Interviewer: A glutamate sits amid an acidic stretch of helix on our target, a hemerythrin-like domain-containing protein from Alphaproteobacteria. An 80-residue minibinder lies across it.

The target is: MHDLATDPPTALLIDHIRNRYHDMYRRDLPSLIALARKVETAHATDPATPHGLTHALEAMIADHEAHARSEEVLVLDALRTWRAGHAADAVLRLRKEHDRQEAALNRIAAITHGFRLPRHACESWRRLYAGLGRLVEDLDEHLDLENEILFPRLEEMRG

The starting binder is: MSKPWDELSEEEKKREFSFPKKRAAKEEELDGLRHKLKKVVERLKKEGVNKELLKELDSLKEQMNKVIDEMEKITEDFLG

Structure prediction before any mutation:
Amino acid sequence: MHDLATDPPTALLIDHIRNRYHDMYRRDLPSLIALARKVETAHATDPATPHGLTHALEAMIADHEAHARSEEVLVLDALRTWRAGHAADAVLRLRKEHDRQEAALNRIAAITHGFRLPRHACESWRRLYAGLGRLVEDLDEHLDLENEILFPRLEEMRG
Amino acid sequence: MSKPWDELSEEEKKREFSFPKKRAAKEEELDGLRHKLKKVVERLKKEGVNKELLKELDSLKEQMNKVIDEMEKITEDFLG
């Protein structure tokens, strides 16, 4: 009886999340990877250099692509017919994927020493850390909306 | 530093002293916006999802991005 077509608040939230975070994953994160690679290469011998940052960001984009596919399957299943047991298992797995994304953010903060720029930081380095700050804020909001609002609503749609 | 304190001009010394204060003020502003954003998320949970609350989230994110841009400019002015 209940599906996304008959639950306008949930559909509105899904729209907001997708429209809001599309550019972060498709444009901003790849741009940050390029900047991180440039900084690590140009400053390879500098003790302040965020060694491992490029790799960490590459892992994040790969994890996001897999996570986004899993979420799309869950949303499409909710649109057709929902069974409470299957929803709970799928949401549990997605929440664990979110835990990994939060751990990745903590790792980035550790690698960058809390986004602390050295005084001699070049423009690319400054742009990198500013962009990382925006990434952290966007992802925190994204995870918060999904964990606290979207996932509970999908779990309740079983009818 | 790139050069010793003794070799800094008066303007360079002023920049060294003012930069932590300017940055700290913007970080506090950003923390205030984070708090407001979390309160909107709590309202979405309690009152339900609606366009007005989602628009408020967008507005807060725009304000946060502006603060981050200003922090970047403060850093550029300091390092330039």
């Amino acid at each position: 009886m209940h599906d996304l077509a008959t639950d306008p608040p949930t559909a509105l939230l899904i729209d907001h999340i997708r429209n809001r975070y599309h550019d972060m994953y498709r444009r901003d994160l790849p741009s940050l990877i390029a900047l991180a690679r440039k900084v690590e290469t140009a400053h390879a011998t500098d003790p302040a250099t965020p060694h491992g940052l490029t790799h960490a960001l590459e892992a994040m984009i790969a994890d996001h692509e897999a996570h986004a596919r899993s979420e799309e399957v869950l949303v499409l299943d909710a649109l057709r017919t929902w069974r409470a047991g299957h929803a709970a298992d799928a949401v549990l797995r997605l929440r664990k994927e979110h835990d990994r994304q939060e751990a990745a953010l903590n790792r980035i903060a550790a690698i960058t020493h809390g986004f602390r720029l050295p005084r001699h930081a070049c423009e690319s380095w400054r742009r990198l850390y500013a962009g990382l700050g925006r990434l952290v804020e966007d992802l925190d909001e994204h995870l918060d909306l999904e964990n606290e609002i979207l996932f509970p609503r999908l779990e309740e749609m079983r009818g | 530093m790139s050069k010793p304190w003794d070799e800094l001009s008066e303007e360079e010394k002023k920049r060294e002293f003012s930069f932590p204060k300017k940055r700290a003020a913007k970080e506090e502003e950003l923390d205030g916006l984070r708090h407001k954003l979390k309160k909107v998320v709590e309202r979405l949970k309690k009152e339900g999802v609606n366009k007005e609350l989602l628009k408020e989230l967008d507005s807060l994110k725009e304000q946060m991005n502006k603060v981050i841009d200003e922090m970047e400019k403060i850093t550029e002015d300091f390092l330039g």

How are its variants judged?

Designer: Every structure and effect on binding here comes from computation, not from experiment. Each variant is compared with the parent, the best design so far.

Interviewer: Take N50K, at a binder loop position that grazes target L12.

Designer: Predicted binding is unchanged. Lysine also only brushes L12, so this position probably contributes little. The parent stays.

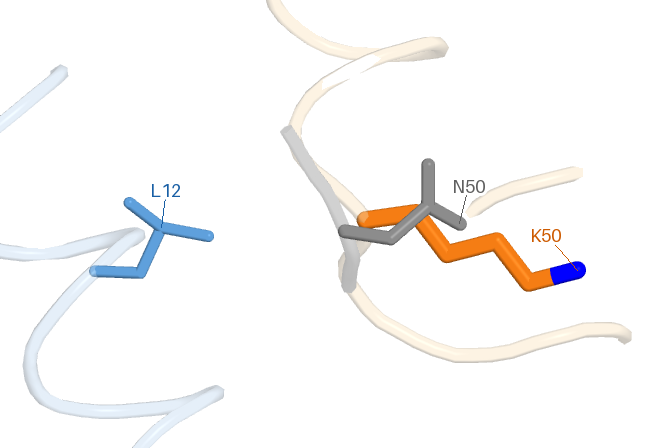
N50K beside target L12, with the old side chain gray, the new one orange and target residues blue. Here and below, any dashes link polar atoms that lie close in one sampled model; a bond that most other predictions lack is treated as absent in the text.

Interviewer: In the binder's second helix, D58 forms a salt bridge with target R20. What does D58E do?

Designer: The predicted effect is neutral. The longer glutamate gives up the bridge and rests against target H16, perhaps an even trade.

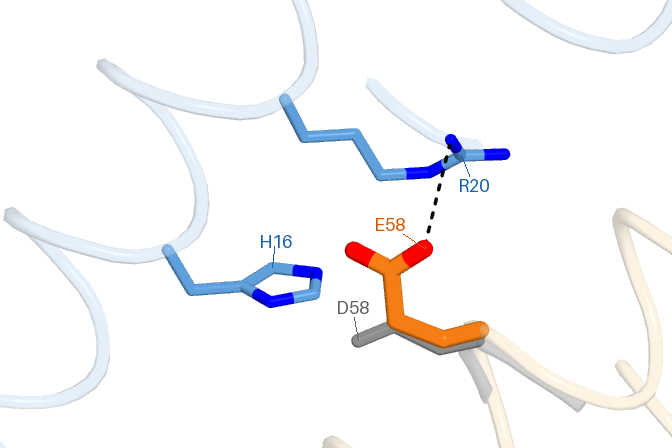
D58E with target H16 and R20.

Interviewer: Binder K61 pairs with target D138 and that central glutamate, E141, touches R20 and hydrogen-bonds to the E137 backbone. And K61L?

Designer: It brings a large predicted loss, with no reliable placement of the binder. Leucine probably leaves those acids without a nearby countercharge.

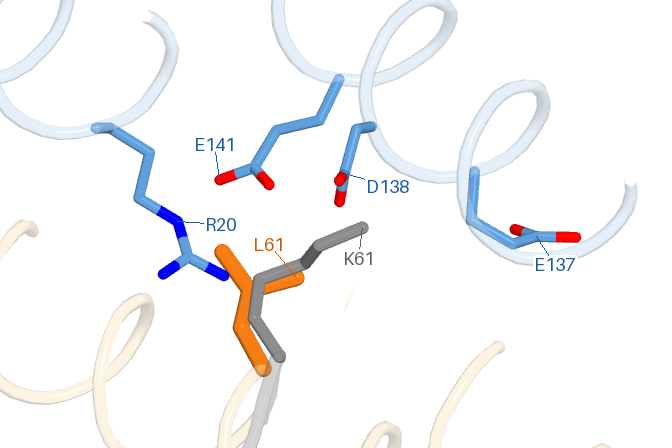
K61L overlaid on the parent's pose, with target R20, E137, D138 and E141.

Interviewer: R34S comes with L57V. Binder R34 bridges to target E137, and L57 leans on target L145.

Designer: This variant underperforms badly in silico, and its pose is uncertain. The missing charge, the smaller hydrophobic side chain or both could be responsible.

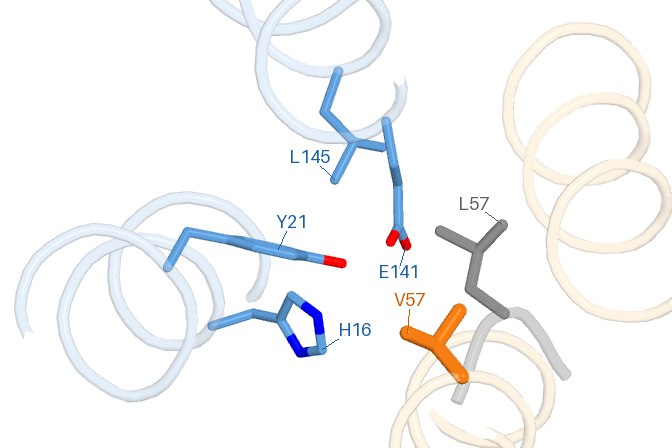
L57V with target H16, Y21, E141 and L145.

Interviewer: What about R34M with D69S? The old residues form salt bridges to target E137 and R134, respectively.

Designer: Predicted binding is sharply reduced, and no trustworthy pose emerges. Neither replacement can form a salt bridge, a plausible cause, though the swaps cannot be judged separately.

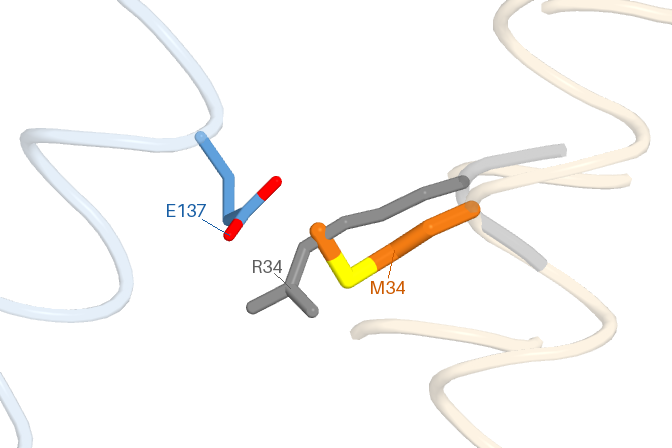
R34M overlaid on the parent's pose, with target E137.

Interviewer: D58K changes the binder aspartate paired with target R20. How does it fare?

Designer: The predicted effect is strongly negative, and the binder cannot be placed with confidence. Since glutamate is tolerated here, repulsion between lysine and R20 is a likely explanation.

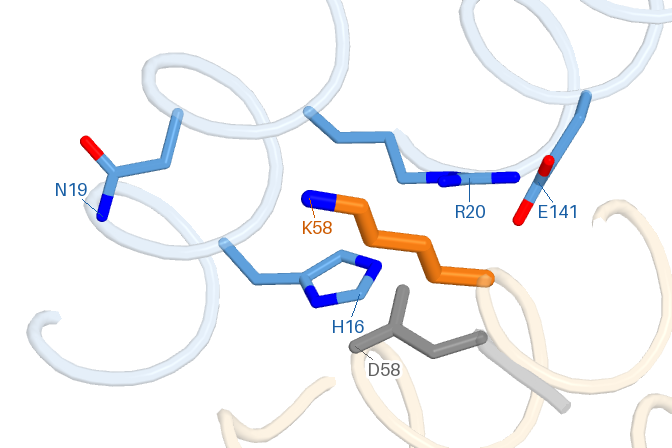
D58K overlaid on the parent's pose, with target H16, N19, R20 and E141.

Interviewer: In the binder's first helix, L37 lies against target E141. What happens with L37F?

Designer: A large predicted gain makes this the new parent. Phenylalanine still meets E141, and its broad ring may fill the space better. Elsewhere, binder W5 and F17 reach target H113 and R116, and binder E16 makes a backbone hydrogen bond with target R119, so the benefit may not be purely local.

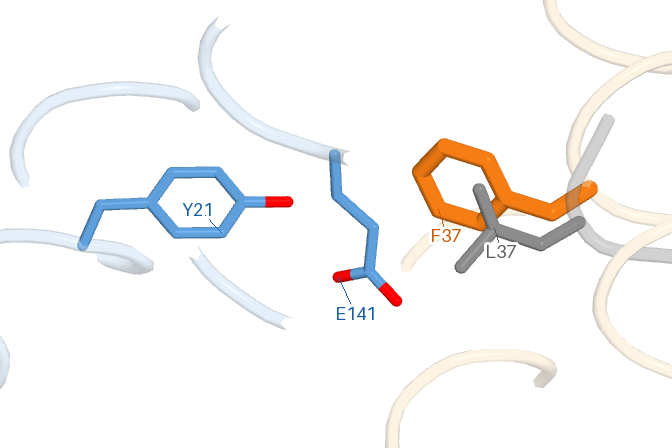
L37F with target Y21 and E141.

Interviewer: Consider K61D with E72M. Binder K61 bridges to target D138 and E141, while E72 touches target A130 and pairs with R134.

Designer: Predicted binding is greatly reduced. D61 finds a salt bridge with target R20 but sits close to D138 and E141, which probably repel it. M72 keeps the A130 contact without the bridge, so either swap may contribute.

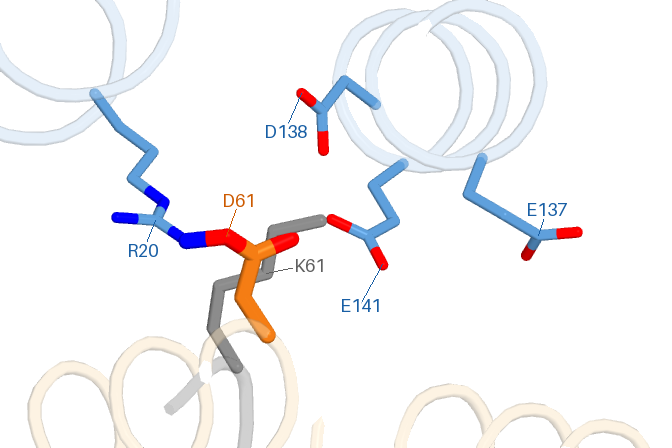
K61D with target R20, E137, D138 and E141.

Interviewer: Binder M64 rests on target E137. What does M64K do?

Designer: It outperforms the parent in silico and is carried forward. Lysine forms salt bridges with target E137 and E141, apparently suiting this acidic patch better than neutral methionine. The recent W5 and F17 contacts disappear, and binder E16 returns to a salt bridge with target R119.

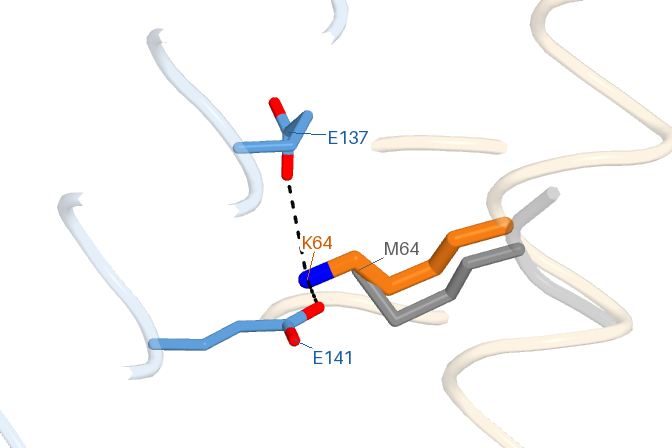
M64K with target E137 and E141.

Interviewer: And E76N, where the binder's glutamate lies against target R126 and pairs with its charge?

Designer: There is no predicted gain or loss. Asparagine hardly reaches R126, which suggests this bridge is dispensable.

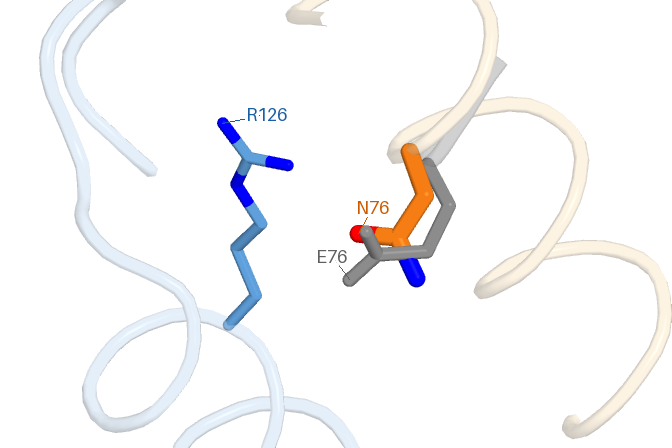
E76N with target R126.

Interviewer: F17I comes with I68L. Binder F17 now has no consistent target contact, and I68 touches target R134 and E137.

Designer: Predicted binding is improved, and both swaps join the parent. I17 has no steady partner either, and L68 keeps the same neighbors. Binder F37 gains target L145, and binder L79 gains target L117. The helices may settle more snugly, but neither swap can take the credit alone.

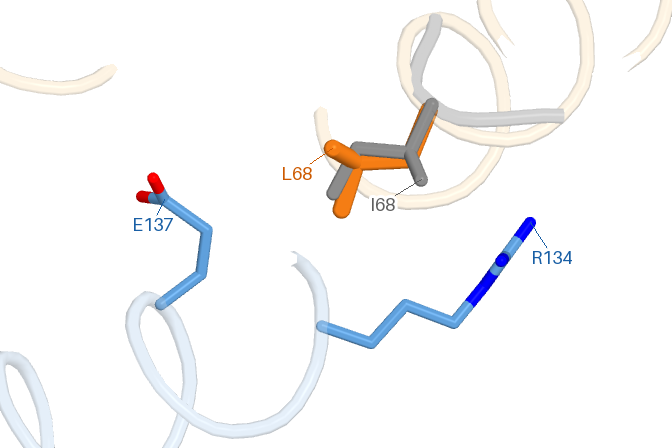
I68L with target R134 and E137.

Interviewer: Binder E76 still pairs with target R126. What about E76W?

Designer: It performs about level with the parent in silico. Tryptophan lies against target E123 and R126 without the bridge, so this position seems to accept quite different side chains.

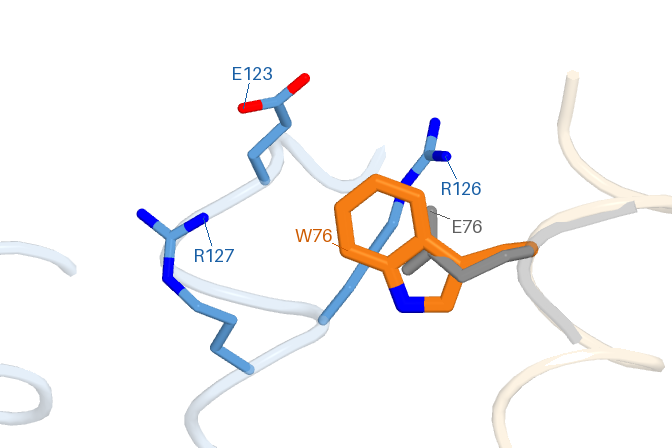
E76W with target E123, R126 and R127.

Interviewer: How does L68D fare, given that the binder's leucine touches target R134 and E137?

Designer: The predicted effect is negative. Aspartate touches R134 but loses E137, and binder K61 loses its bridge to target E141. A short acid probably fits poorly beside E137, where leucine or isoleucine can cover the carbon stems of the charged residues.

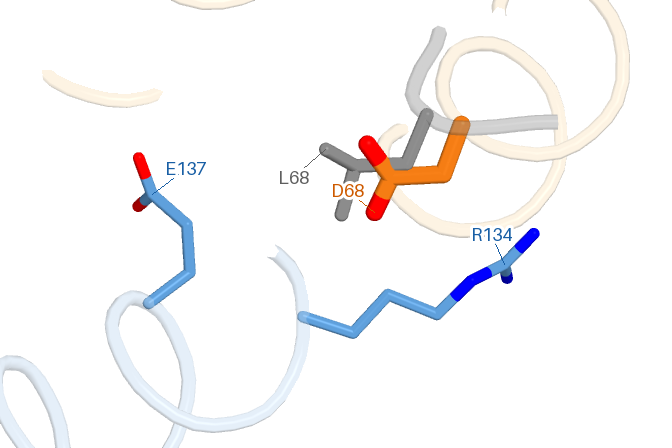
L68D with target R134 and E137.

Interviewer: M1D alters the binder's first residue, which only skims target R119.

Designer: Predicted binding is essentially unchanged. Aspartate brushes target R119 and H120, probably too loosely for its charge to matter.

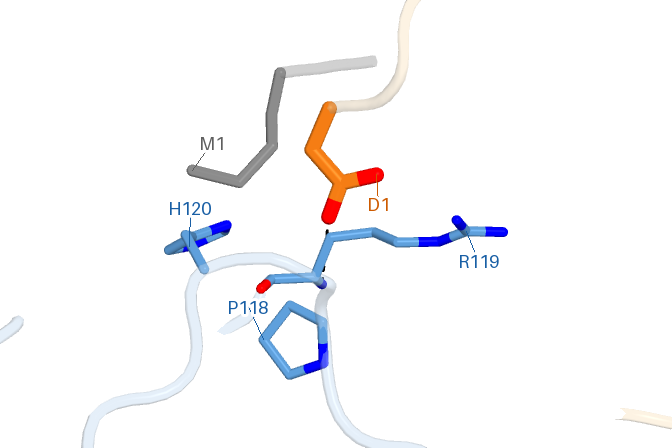
M1D with target P118, R119 and H120.

Interviewer: What of L44G with D69W? Binder L44 contacts target I149, and D69 bridges to target R134.

Designer: Together they have a neutral predicted effect. Glycine scarcely meets I149, and tryptophan finds no stable partner. New contacts, including binder V49 with target I149 and binder V41 with target D144, may compensate.

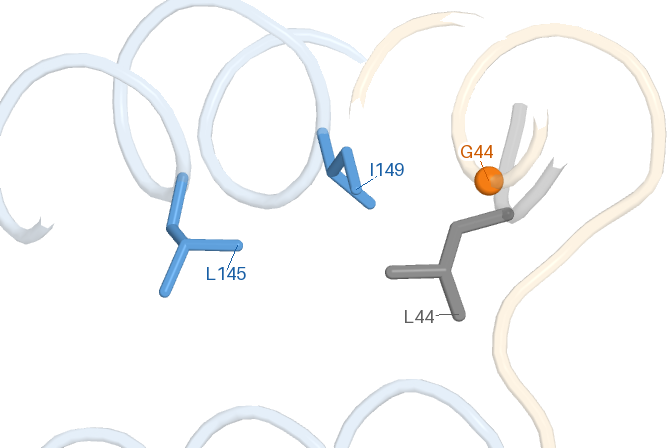
L44G with target L145 and I149.

Interviewer: V41R comes with K61G. Binder V41 touches target E148 and I149, while K61 pairs with target D138 and E141.

Designer: This variant roughly matches the parent in silico and is not carried forward. R41 keeps valine's contacts and adds a salt bridge to target D144. G61 only grazes target R20, and binder D58 loses its bridge there. The new arginine, or the F37 and K64 now in the binder, may offset the missing lysine, but no variant separates these possibilities.

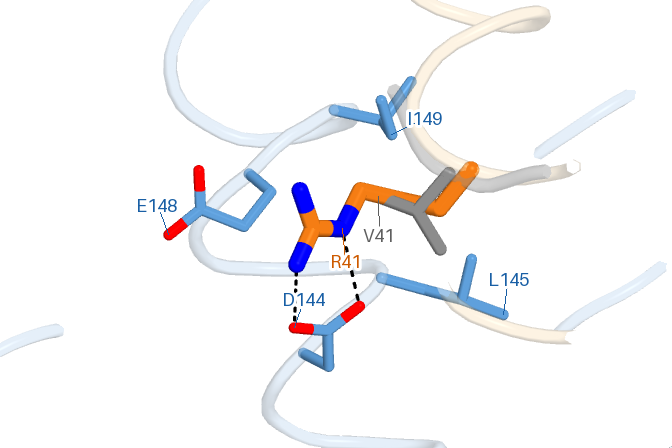
V41R with target D144, L145, E148 and I149.

Interviewer: Which design comes out best overall?

Designer: The one carrying L37F, M64K, F17I and I68L, with a large predicted gain over the start and a confidently modelled interface. Its sequence is: MSKPWDELSEEEKKREISFPKKRAAKEEELDGLRHKFKKVVERLKKEGVNKELLKELDSLKEQKNKVLDEMEKITEDFLG

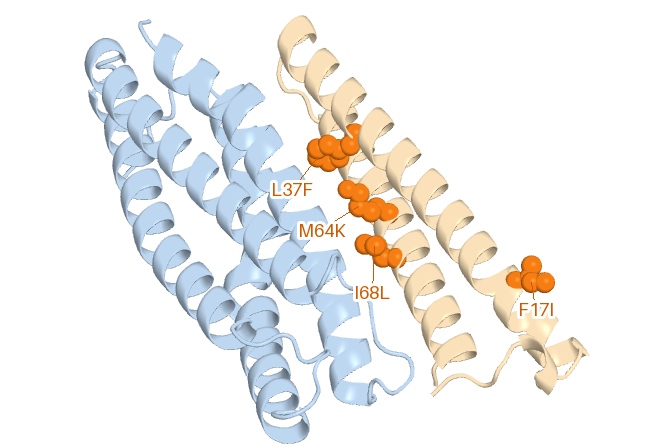
The whole final complex, with the target pale blue, the binder pale orange and side chains that differ from the start as orange spheres.

Interviewer: So what does this target want from a binder?

Designer: The predictions favor positive charge facing target E137, D138 and E141, supplied by binder R34, K61 and K64. Beside those charges they favor an aromatic ring at binder position 37, over target E141 and L145, and an aliphatic side chain at 68. Binder position 58, near target R20, accepts either acid. The modelled interface also rests on hydrophobic binder residues V49, L54, L57 and L79, though no swap tests them alone.

The predictions argue against lysine at binder position 58, aspartate at 68, and leucine or probably aspartate at 61, although glycine there is tolerated alongside R41 and K64. Keeping R34 looks prudent, on evidence from paired swaps only. Binder positions 1, 50 and 76 appear to leave room for variation.